The target is a DUF924 family protein from Pseudomonas, and the sequence shown may be one domain of it.

Target sequence: MPPTFIQRTRTNSLESLLYFLDPQMPHAALLPPPSASPLPEVVGFWRDAGPTLWFARNADFDRRFREHFAHLYELACANALRPAADEAEDHLGLLLLLDQYPRNAFRGTPRMYASDAQARRWAERALGQGLDRQVGDALRLFFYLPFAHAENLADQDRSVCRPGSLG

Starting design, a 63-residue minibinder: MRRRLQEEILERIIEQLEKLPEKIKKEPEYYDDDDDDGGYLKPKLRRFKRRREKLRERERRRR

Structure prediction before any mutation:
């Protein structure tokens, strides 16, 4: 079970954002009705999986991650999900989508690294607010991994988007 | 992110990974360097420790 949601805040904020983006869009075509913020649900899924699945290759787990959260991943990449400012599990859910989901959903492809820079920027904001200290020890790691993933790409074998203009 | 913050973050990562049960730290039957960030713990932990040592060496040379 994930921690208690701040239901009233997340529901209002998400619904307002969706309406602002496209007020003409039918309600049912955007997202499921907001009964709670979806970001803590990502944290719950990850917590329930545990370190055995976090650090293993498991096709069934990869499929379940993809099936439950592919739509949220696309929204996260589009900057259409805004975590509640002071809510550690909102930020952690977003980091899990941007940093971990592609590593499970897109194994063996360059797409698994595609949102690492975005994850790094959100992790910087979260650490600037001390949010990493507001989650349990086991999950705290996932506030930090985005920094290492972005640095690893910059230091070693990263695909070059601008041939000839980099050293 | 500055170099000192980078080293502090690496240290936190390594400490968190070291706390995990030994059964999780097993070597994988299959290991893919291109997929290591989404893969098994022990190769990942070795790479983070190597990065920390490289940062420490650079710091020693600057002094």

All structures here are computed, and every judgement about binding comes from a score predicted for the interface, not from a measurement.

### Design 1: R12→I + Y40→W + L41→M

This design changed R12 in the binder's first helix, Y40 in the loop between its helices, and L41 at the start of the second helix. Together the three swaps were predicted to be damaging, so the starting design remained the running best. R12 had formed a salt bridge with target D132 and lain against target Y144; I12 kept only the tyrosine. Y40 had packed against target A56 and R57, but W40 made just slight contact with F55 and R103. M41 left F55 for R103, and the whole pose moved. One likely factor is charge: isoleucine cannot replace arginine's salt bridge to an aspartate.

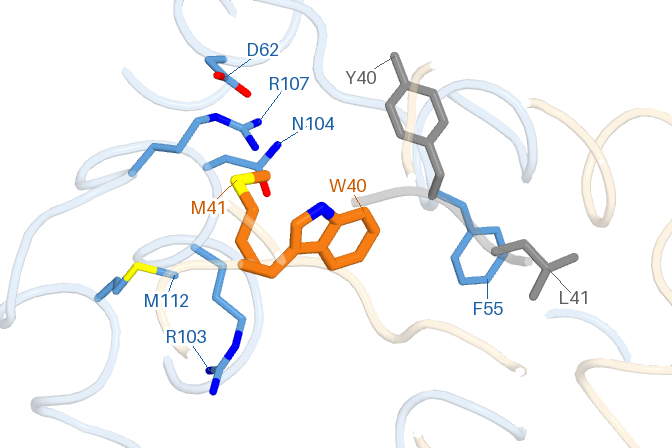
Y40→W and L41→M with the old binder laid onto the new pose, old side chains in gray, new ones in orange and target residues, including F55, R103 and M112, in blue. Each close-up shows one of several predicted models, with close polar atoms joined by dashes; the description keeps to bonds found in a majority of the models.

### Design 2: L20→R + D34→S + K44→L

Two loop residues, L20 and D34, changed along with K44 in the second helix. The combination was predicted to be severely damaging, and the running best stood. L20 had rested on target P51 and F55, K44 had also lain against F55, and D34 had no lasting partner on the target. The model could not place the new binder reliably, so its contacts cannot be read. L20→R is a plausible contributor, since it put a positive charge where a nonpolar side chain had met a proline and a phenylalanine, but the three swaps were never separated.

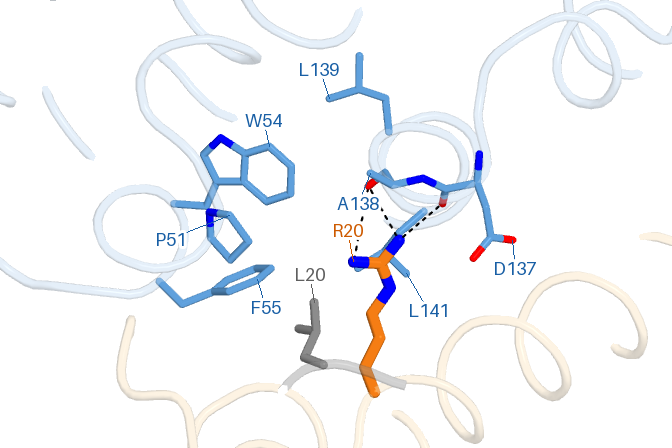
L20→R, drawn with target residues including P51, F55 and L141.

### Design 3: M1→P + Q16→I + Y40→N

Here the swaps fell at the binder's first residue, in the middle of helix 1 and in the loop at position 40. As a set they were predicted to be tolerated, with no real change, and were not carried forward. M1 had touched target R120 and F147; P1 held nothing steadily. N40 gave up A56 and R57 for a faint contact with F55, and K19 lost its salt bridge with target D137. In the other direction, Q16 had met only L141, whereas I16 also reached R140 and Y144, and the binder's R51 gained a hydrogen bond to N152. The nonpolar gain at position 16 may have offset losses elsewhere.

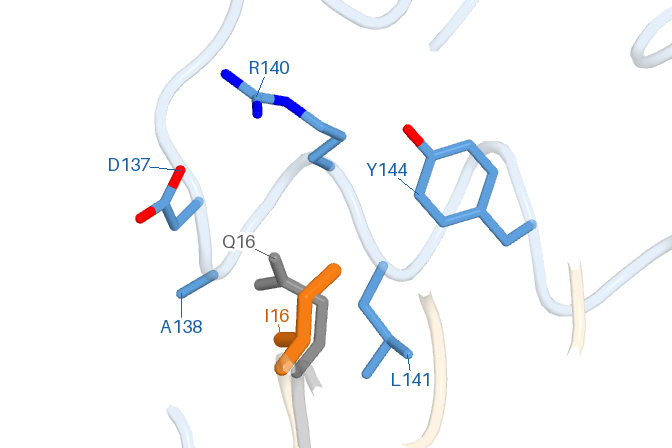
Q16→I, drawn with target residues including R140, L141 and Y144.

### Design 4: Q16→I + L41→I

Q16→I appeared again, this time beside a swap of one nonpolar side chain for another at the start of helix 2. The pair was predicted to be advantageous and became the running best, so I16 and I41 were both carried forward. I16 lay against target L141 and Y144, where Q16 had touched L141 alone. I41 stayed on F55, as L41 had. The gain came despite a shifted pose, the loss of K19's salt bridge with D137 and the loss of L20's contact with P51. Isoleucine probably suits this nonpolar part of the target better than polar glutamine does, though the pair does not show how much each swap gave.

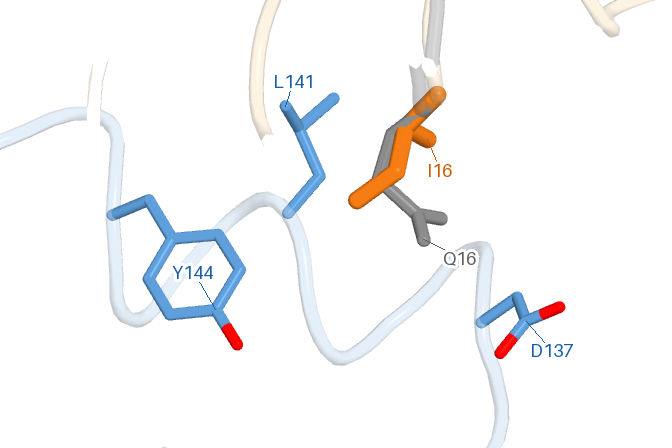
Q16→I, drawn with target residues D137, L141 and Y144.

### Design 5: I16→M + R47→F + K54→M

One swap touched the interface in helix 1; the other two replaced charged residues in helix 2 that had no steady partner on the target. The trio was predicted to be severely damaging, and the running best was kept. M16 itself held on to L141 and Y144 and added R140. F47 and M54 found nothing on the target. Around them the pose shifted: I9 lost L127, R12 lost its salt bridge with D132, and L17 lost L141. Trading two charges for nonpolar side chains without a target partner may have contributed, but position 16 cannot be cleared of blame.

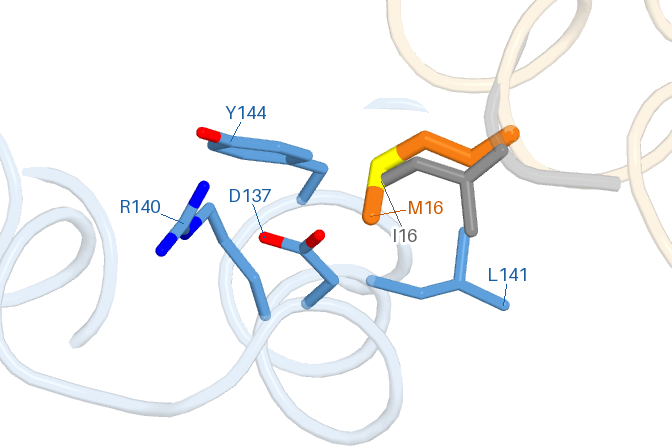
I16→M, drawn with target residues including R140, L141 and Y144.

### Design 6: F48→Y + R50→G

Both residues sit in helix 2, F48 at the interface and R50 without steady contact. These swaps were predicted to be tolerated, leaving the design level with the running best, which did not change. Y48 packed against target L145 and A148 just as F48 had, and G50 touched nothing, like R50 before it. L20 regained P51. Tyrosine keeps phenylalanine's aromatic ring, which probably explains why the contacts at position 48 survived.

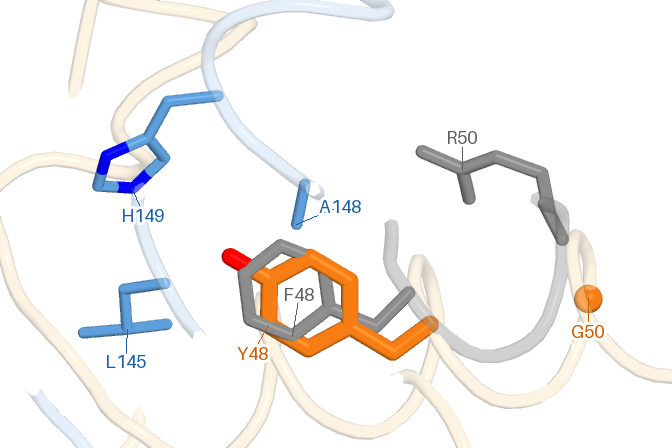
F48→Y and R50→G, drawn with target residues L145, A148 and H149.

### Design 7: I13→L + D36→A + Y40→L

I13 lies in helix 1, while D36 and Y40 belong to the loop. Changing all three was predicted to be severely damaging, and none was kept. L13 still covered target L141, Y144 and L145, so contact there looked intact. A36 lost a marginal touch on Y113. L40 gave up A56 and R57 and only grazed F55. The pose shifted as well, with L17 leaving F55 while I16 gained R140. The clearest local loss was at position 40, where leucine has neither tyrosine's aromatic ring nor its polar hydroxyl.

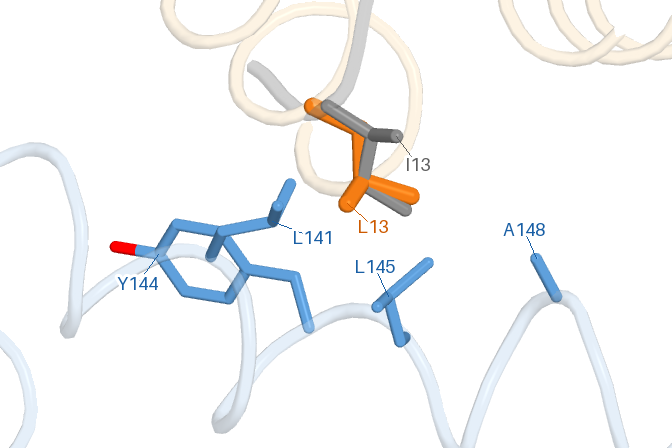
I13→L, drawn with target residues L141, Y144, L145 and A148.

### Design 8: L55→K + R58→Q

Both swaps lay towards the end of helix 2, at residues with no steady contact on the target. Even so, the pair was predicted to be severely damaging, and the running best held. K55 and Q58 made no steady contacts either. The changes appeared at a distance: the pose shifted, Y40 lost A56, and F48 lost L145. Those losses fit a weaker interface, but nothing in the contacts shows how these two swaps caused them.

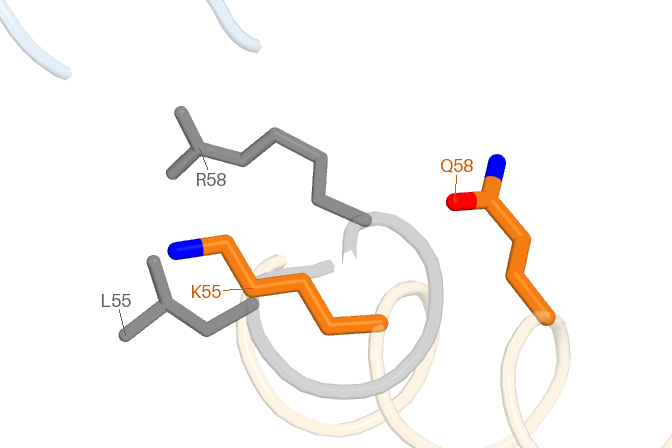
L55→K and R58→Q with the old binder laid onto the new pose, where no target residue is close enough to be drawn.

### Design 9: I41→L + F48→Y + K54→R

All three positions are in helix 2, and each swap was conservative: nonpolar for nonpolar, aromatic for aromatic, positive for positive. The set was nevertheless predicted to be damaging, so I41, F48 and K54 stayed. L41 remained on target F55, Y48 remained on L145 and A148, and R54 was as free of contact as K54. The one recorded loss was Y40's contact with A56. That is too little to explain the result, and the culprit among the three is unknown.

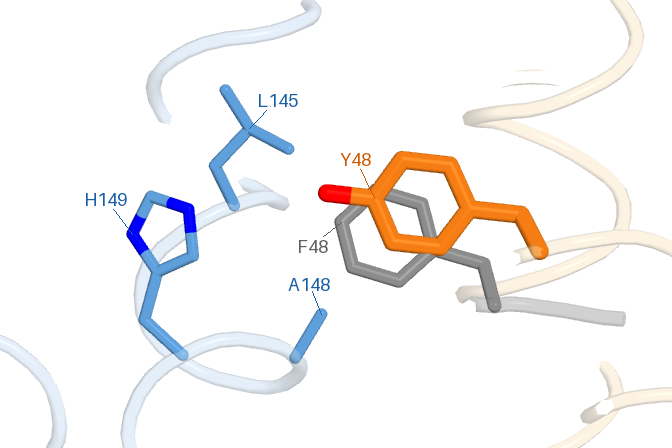
F48→Y, drawn with target residues L145, A148 and H149.

### Design 10: L10→T + F48→Y

F48→Y returned, now paired with a swap at L10, a helix 1 residue without steady target contact. Prediction called the combination damaging, and it was set aside. Y48 again kept L145 and A148, and T10 touched nothing. Elsewhere the pose moved: I9 lost L127, L17 lost L141 and Y40 lost A56, against a single gain, I16 on R140. Because F48→Y had been tolerated beside R50→G, L10→T is the likelier source of harm. Threonine is smaller and more polar than leucine, which may matter within the binder itself.

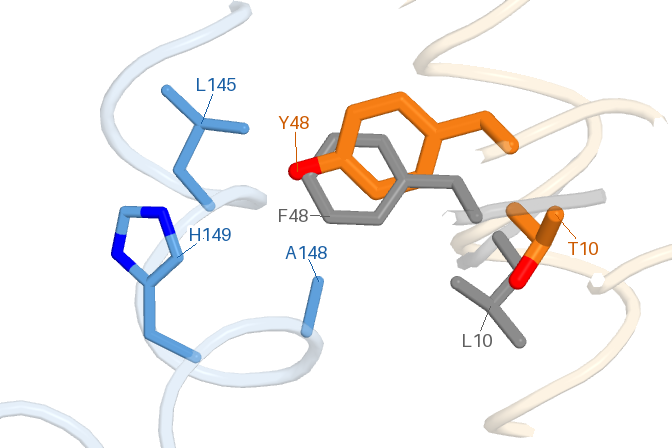
F48→Y and L10→T, drawn with target residues L145, A148 and H149.

### Design 11: G39→A + I41→P

These swaps sat two residues apart, G39 in the loop and I41 where helix 2 begins. They were predicted to be severely damaging together, and the running best was unchanged. G39 had lightly touched target W54, F55 and A56; A39 lightly touched M112 and Y113 instead. P41 left F55 for R103. As the pose shifted, I13 lost L145, L17 lost L141 and Y40 lost A56. K19's salt bridge with D137, L20's contact with P51 and a new one from I16 to R140 did not make up for this. A nonpolar side chain probably has more to gain from F55 than from charged R103.

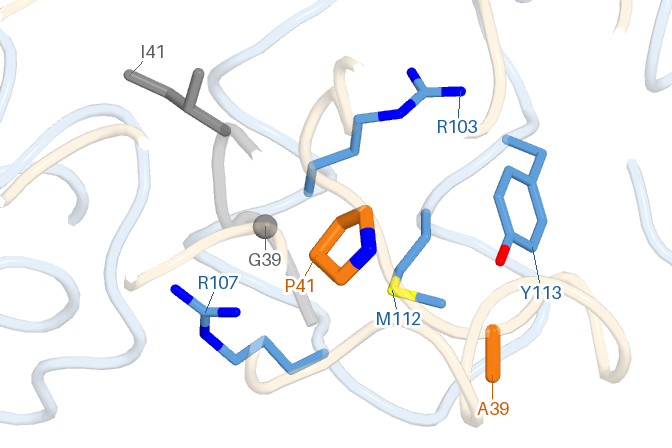
G39→A and I41→P with the old binder laid onto the new pose, drawn with target residues R103, R107, M112 and Y113.

### Design 12: L10→F + D32→F + R51→F

Three phenylalanines went in, one in each helix and one in the loop. The result was predicted to be damaging, and none was carried forward. Each new ring did find the target: F10 met A148 and E151, F32 met F55 and L145, and F51 packed on E151, which R51 had barely reached. But D32 had held a salt bridge with target R57, and that was gone. In the shifted pose L17 lost F55, Y40 lost A56 and F48 lost L145, while I16, I24 and Y30 gained contacts. Losing the negative charge opposite R57 may be part of the cost, and added contact did not cover it.

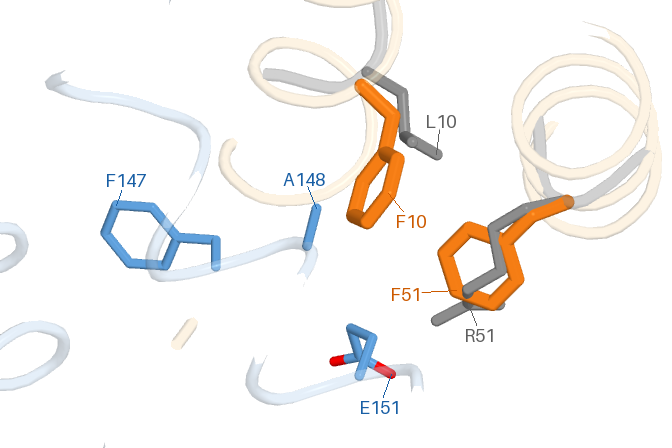
L10→F and R51→F with the old binder laid onto the new pose, drawn with target residues F147, A148 and E151.

### Design 13: I9→L + I13→V + R47→H

Two interface isoleucines in helix 1 changed, together with R47 in helix 2, which had no steady contact. The predicted effect was severely damaging, and the running best stayed in place. L9 kept target L127, Y144 and F147, V13 kept L141, Y144 and L145, and H47 touched nothing. The losses lay elsewhere: I41 left F55, and Y40 exchanged A56 for H149, although L20 regained P51. Valine is smaller than isoleucine and may fill its site less well, but the retained contacts do not explain so large a drop.

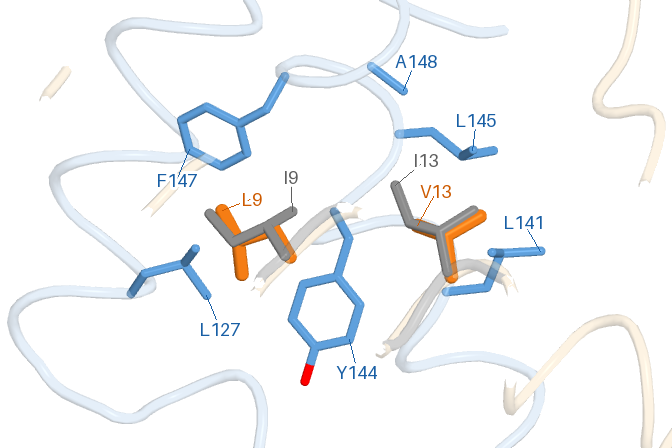
I9→L and I13→V, drawn with target residues including L127, Y144, L145 and F147.

### Design 14: I9→V + R51→N

Position 9 was trimmed by a swap to valine, and R51 in helix 2 became a shorter, uncharged residue. The two were predicted to be tolerated, neither raising nor lowering the design, and the running best did not change. V9 kept Y144 and F147 but lost L127, as might be expected of a smaller side chain. N51 lightly touched target L153 where R51 had lightly touched E151. L5 gained F147, while R2 came close to R120, a pairing of like charges.

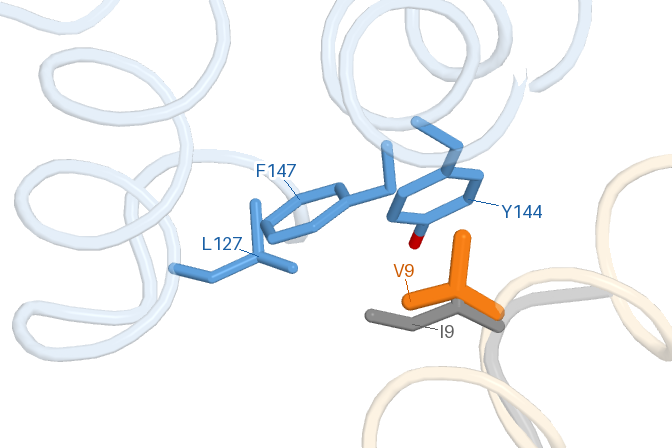
I9→V, drawn with target residues L127, Y144 and F147.

### Design 15: L20→F + R51→M + L55→K

L20 lies in the loop after helix 1; R51 and L55 are in helix 2. This combination was predicted to be advantageous, and all three swaps joined I16 and I41 in the running best. F20 spread over target P51, F55 and A138, where L20 had held only F55. M51 packed on A148 and E151, and K55 formed a salt bridge with E151. Nearby, I24 gained F55 and D36 a hydrogen bond to N152. R12 paid a price, losing its salt bridge with D132 and hydrogen bond to Y144 and ending near like-charged R140. The larger aromatic side chain at 20 and the opposite charges at 55 both make sense here, but their shares are unknown.

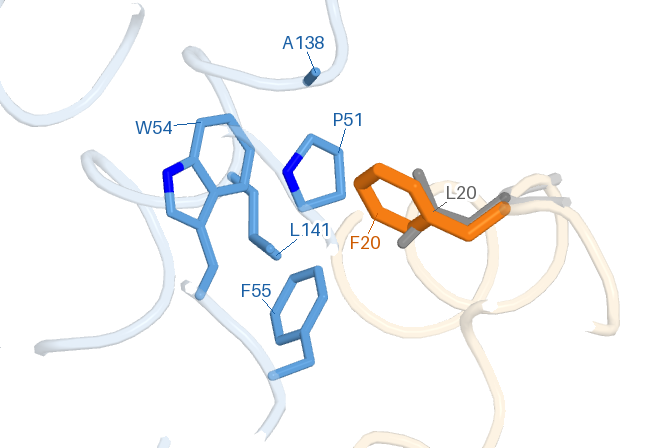
L20→F, drawn with target residues including P51, F55 and A138.

### Design 16: D34→E + F48→L

One loop acid was lengthened, and the aromatic residue at 48 was replaced by leucine. The pair was predicted to be tolerated, about equal to the running best, and was not adopted. D34 had packed on target G108, with its backbone hydrogen-bonded to Y113; E34 lay against L166 instead. L48 only brushed A148, having lost L145. D35 also lost M112, and D36 its hydrogen bond to N152. With so many contacts lost and none gained except L166, the contacts do not explain why the prediction held steady.

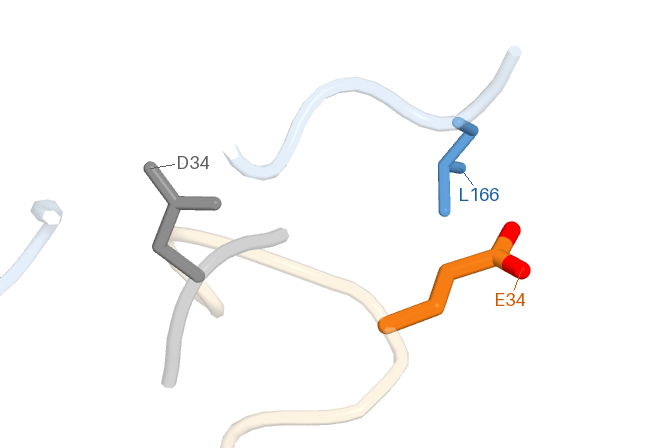
D34→E with the old binder laid onto the new pose, drawn with target residue L166.

### Design 17: D37→A + F48→Y + R63→Q

D37 in the loop and R63 at the binder's end had no steady target contact, and neither did their replacements. With F48→Y alongside, the set was predicted to be tolerated, and the running best remained. Y48 once more kept L145 and A148. In the loop, D36 formed a salt bridge with target R103 and D34 packed on M112, while D34's backbone hydrogen bond to Y113 and D35's contact with M112 disappeared. R12 no longer sat near R140. The new pairing of opposite charges may have balanced the losses.

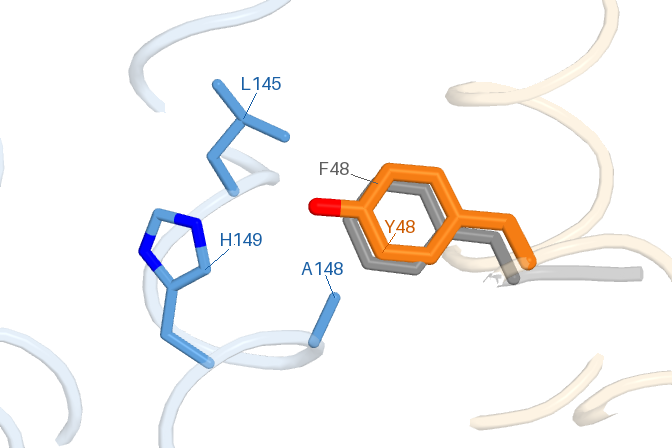
F48→Y, drawn with target residues L145, A148 and H149.

### Design 18: I16→L + E29→T

Position 16 changed from isoleucine to leucine, and E29, a loop residue without steady contact, became threonine. These swaps were predicted to be tolerated, with no meaningful gain, so I16 and E29 stayed. L16 held target L141 and Y144 and added D137; T29 touched nothing. F20 also reached W54, and K55 packed on E151. Leucine and isoleucine are similar in size and both nonpolar, which fits the unchanged outcome.

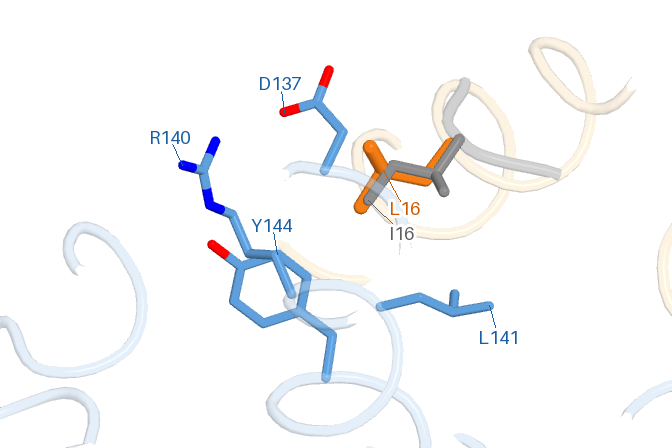
I16→L, drawn with target residues including D137, L141 and Y144.

### Design 19: K25→E + Y40→N + R47→L

Two loop residues and one in helix 2 changed together. The prediction was severely damaging, and the running best stood. Y40 had packed on target A56 and R57, its side chain hydrogen-bonded to R57's backbone; N40 barely met W54 and R107. L47 packed on N152, which R47 had only grazed, and E25, like K25, touched nothing. The shifted pose also cost I24 its contact with P51 and D34 its backbone hydrogen bond to Y113. Asparagine is smaller than tyrosine and has no aromatic ring, a likely part of the loss, though the charge reversal at 25 and the swap at 47 may share it.

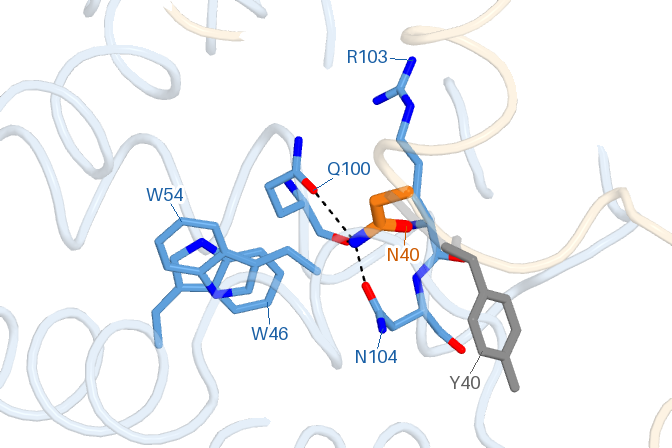
Y40→N with the old binder laid onto the new pose, drawn with target residues including W54, R103 and N104.

### The best design and what the target wants

The overall best was design 15, carrying Q16→I, L41→I, L20→F, R51→M and L55→K. It was predicted to be far better than the starting design.

Best design: MRRRLQEEILERIIEILEKFPEKIKKEPEYYDDDDDDGGYIKPKLRRFKRMREKKRERERRRR

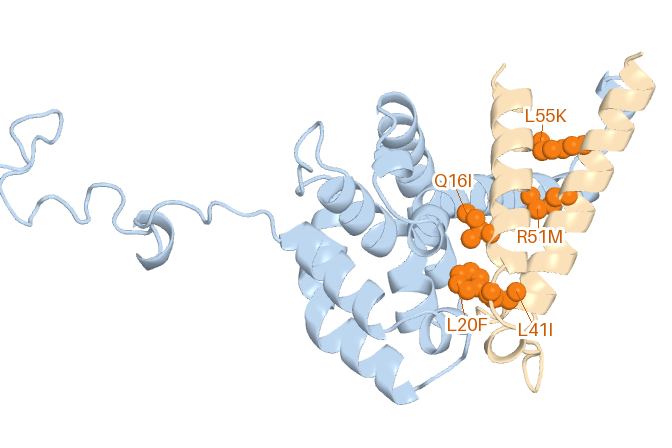
The whole complex, with the target in pale blue, the binder in pale orange and the side chains that differ from the start as orange spheres.

The predictions favor a nonpolar face on helix 1. I9, I13, I16 and L17 meet target F55, L127, L141, Y144, L145 and F147. At 16, isoleucine or leucine served well, while methionine appeared only in a failing set. Valine was tolerated at 9; both swaps at 13 came in severely damaging sets.

Around target P51 and F55, position 20 favors a large nonpolar side chain, with phenylalanine the best supported, and a positive charge there looks risky. Position 41 favors isoleucine, which stays on F55; leucine, methionine and proline all came in damaging company.

Position 40 favors tyrosine. No replacement improved the design, and only asparagine, in one of its two trials, was tolerated. Position 48 accepts phenylalanine, tyrosine and perhaps leucine, against L145 and A148. Near E151, methionine at 51 and lysine at 55 are favored together, but lysine at 55 failed in an earlier setting, so its value seems to depend on its surroundings.

Finally, residues that do not touch the target still deserve care. Both swaps at 10 and all three at 47 came in damaging sets, though none was tested alone.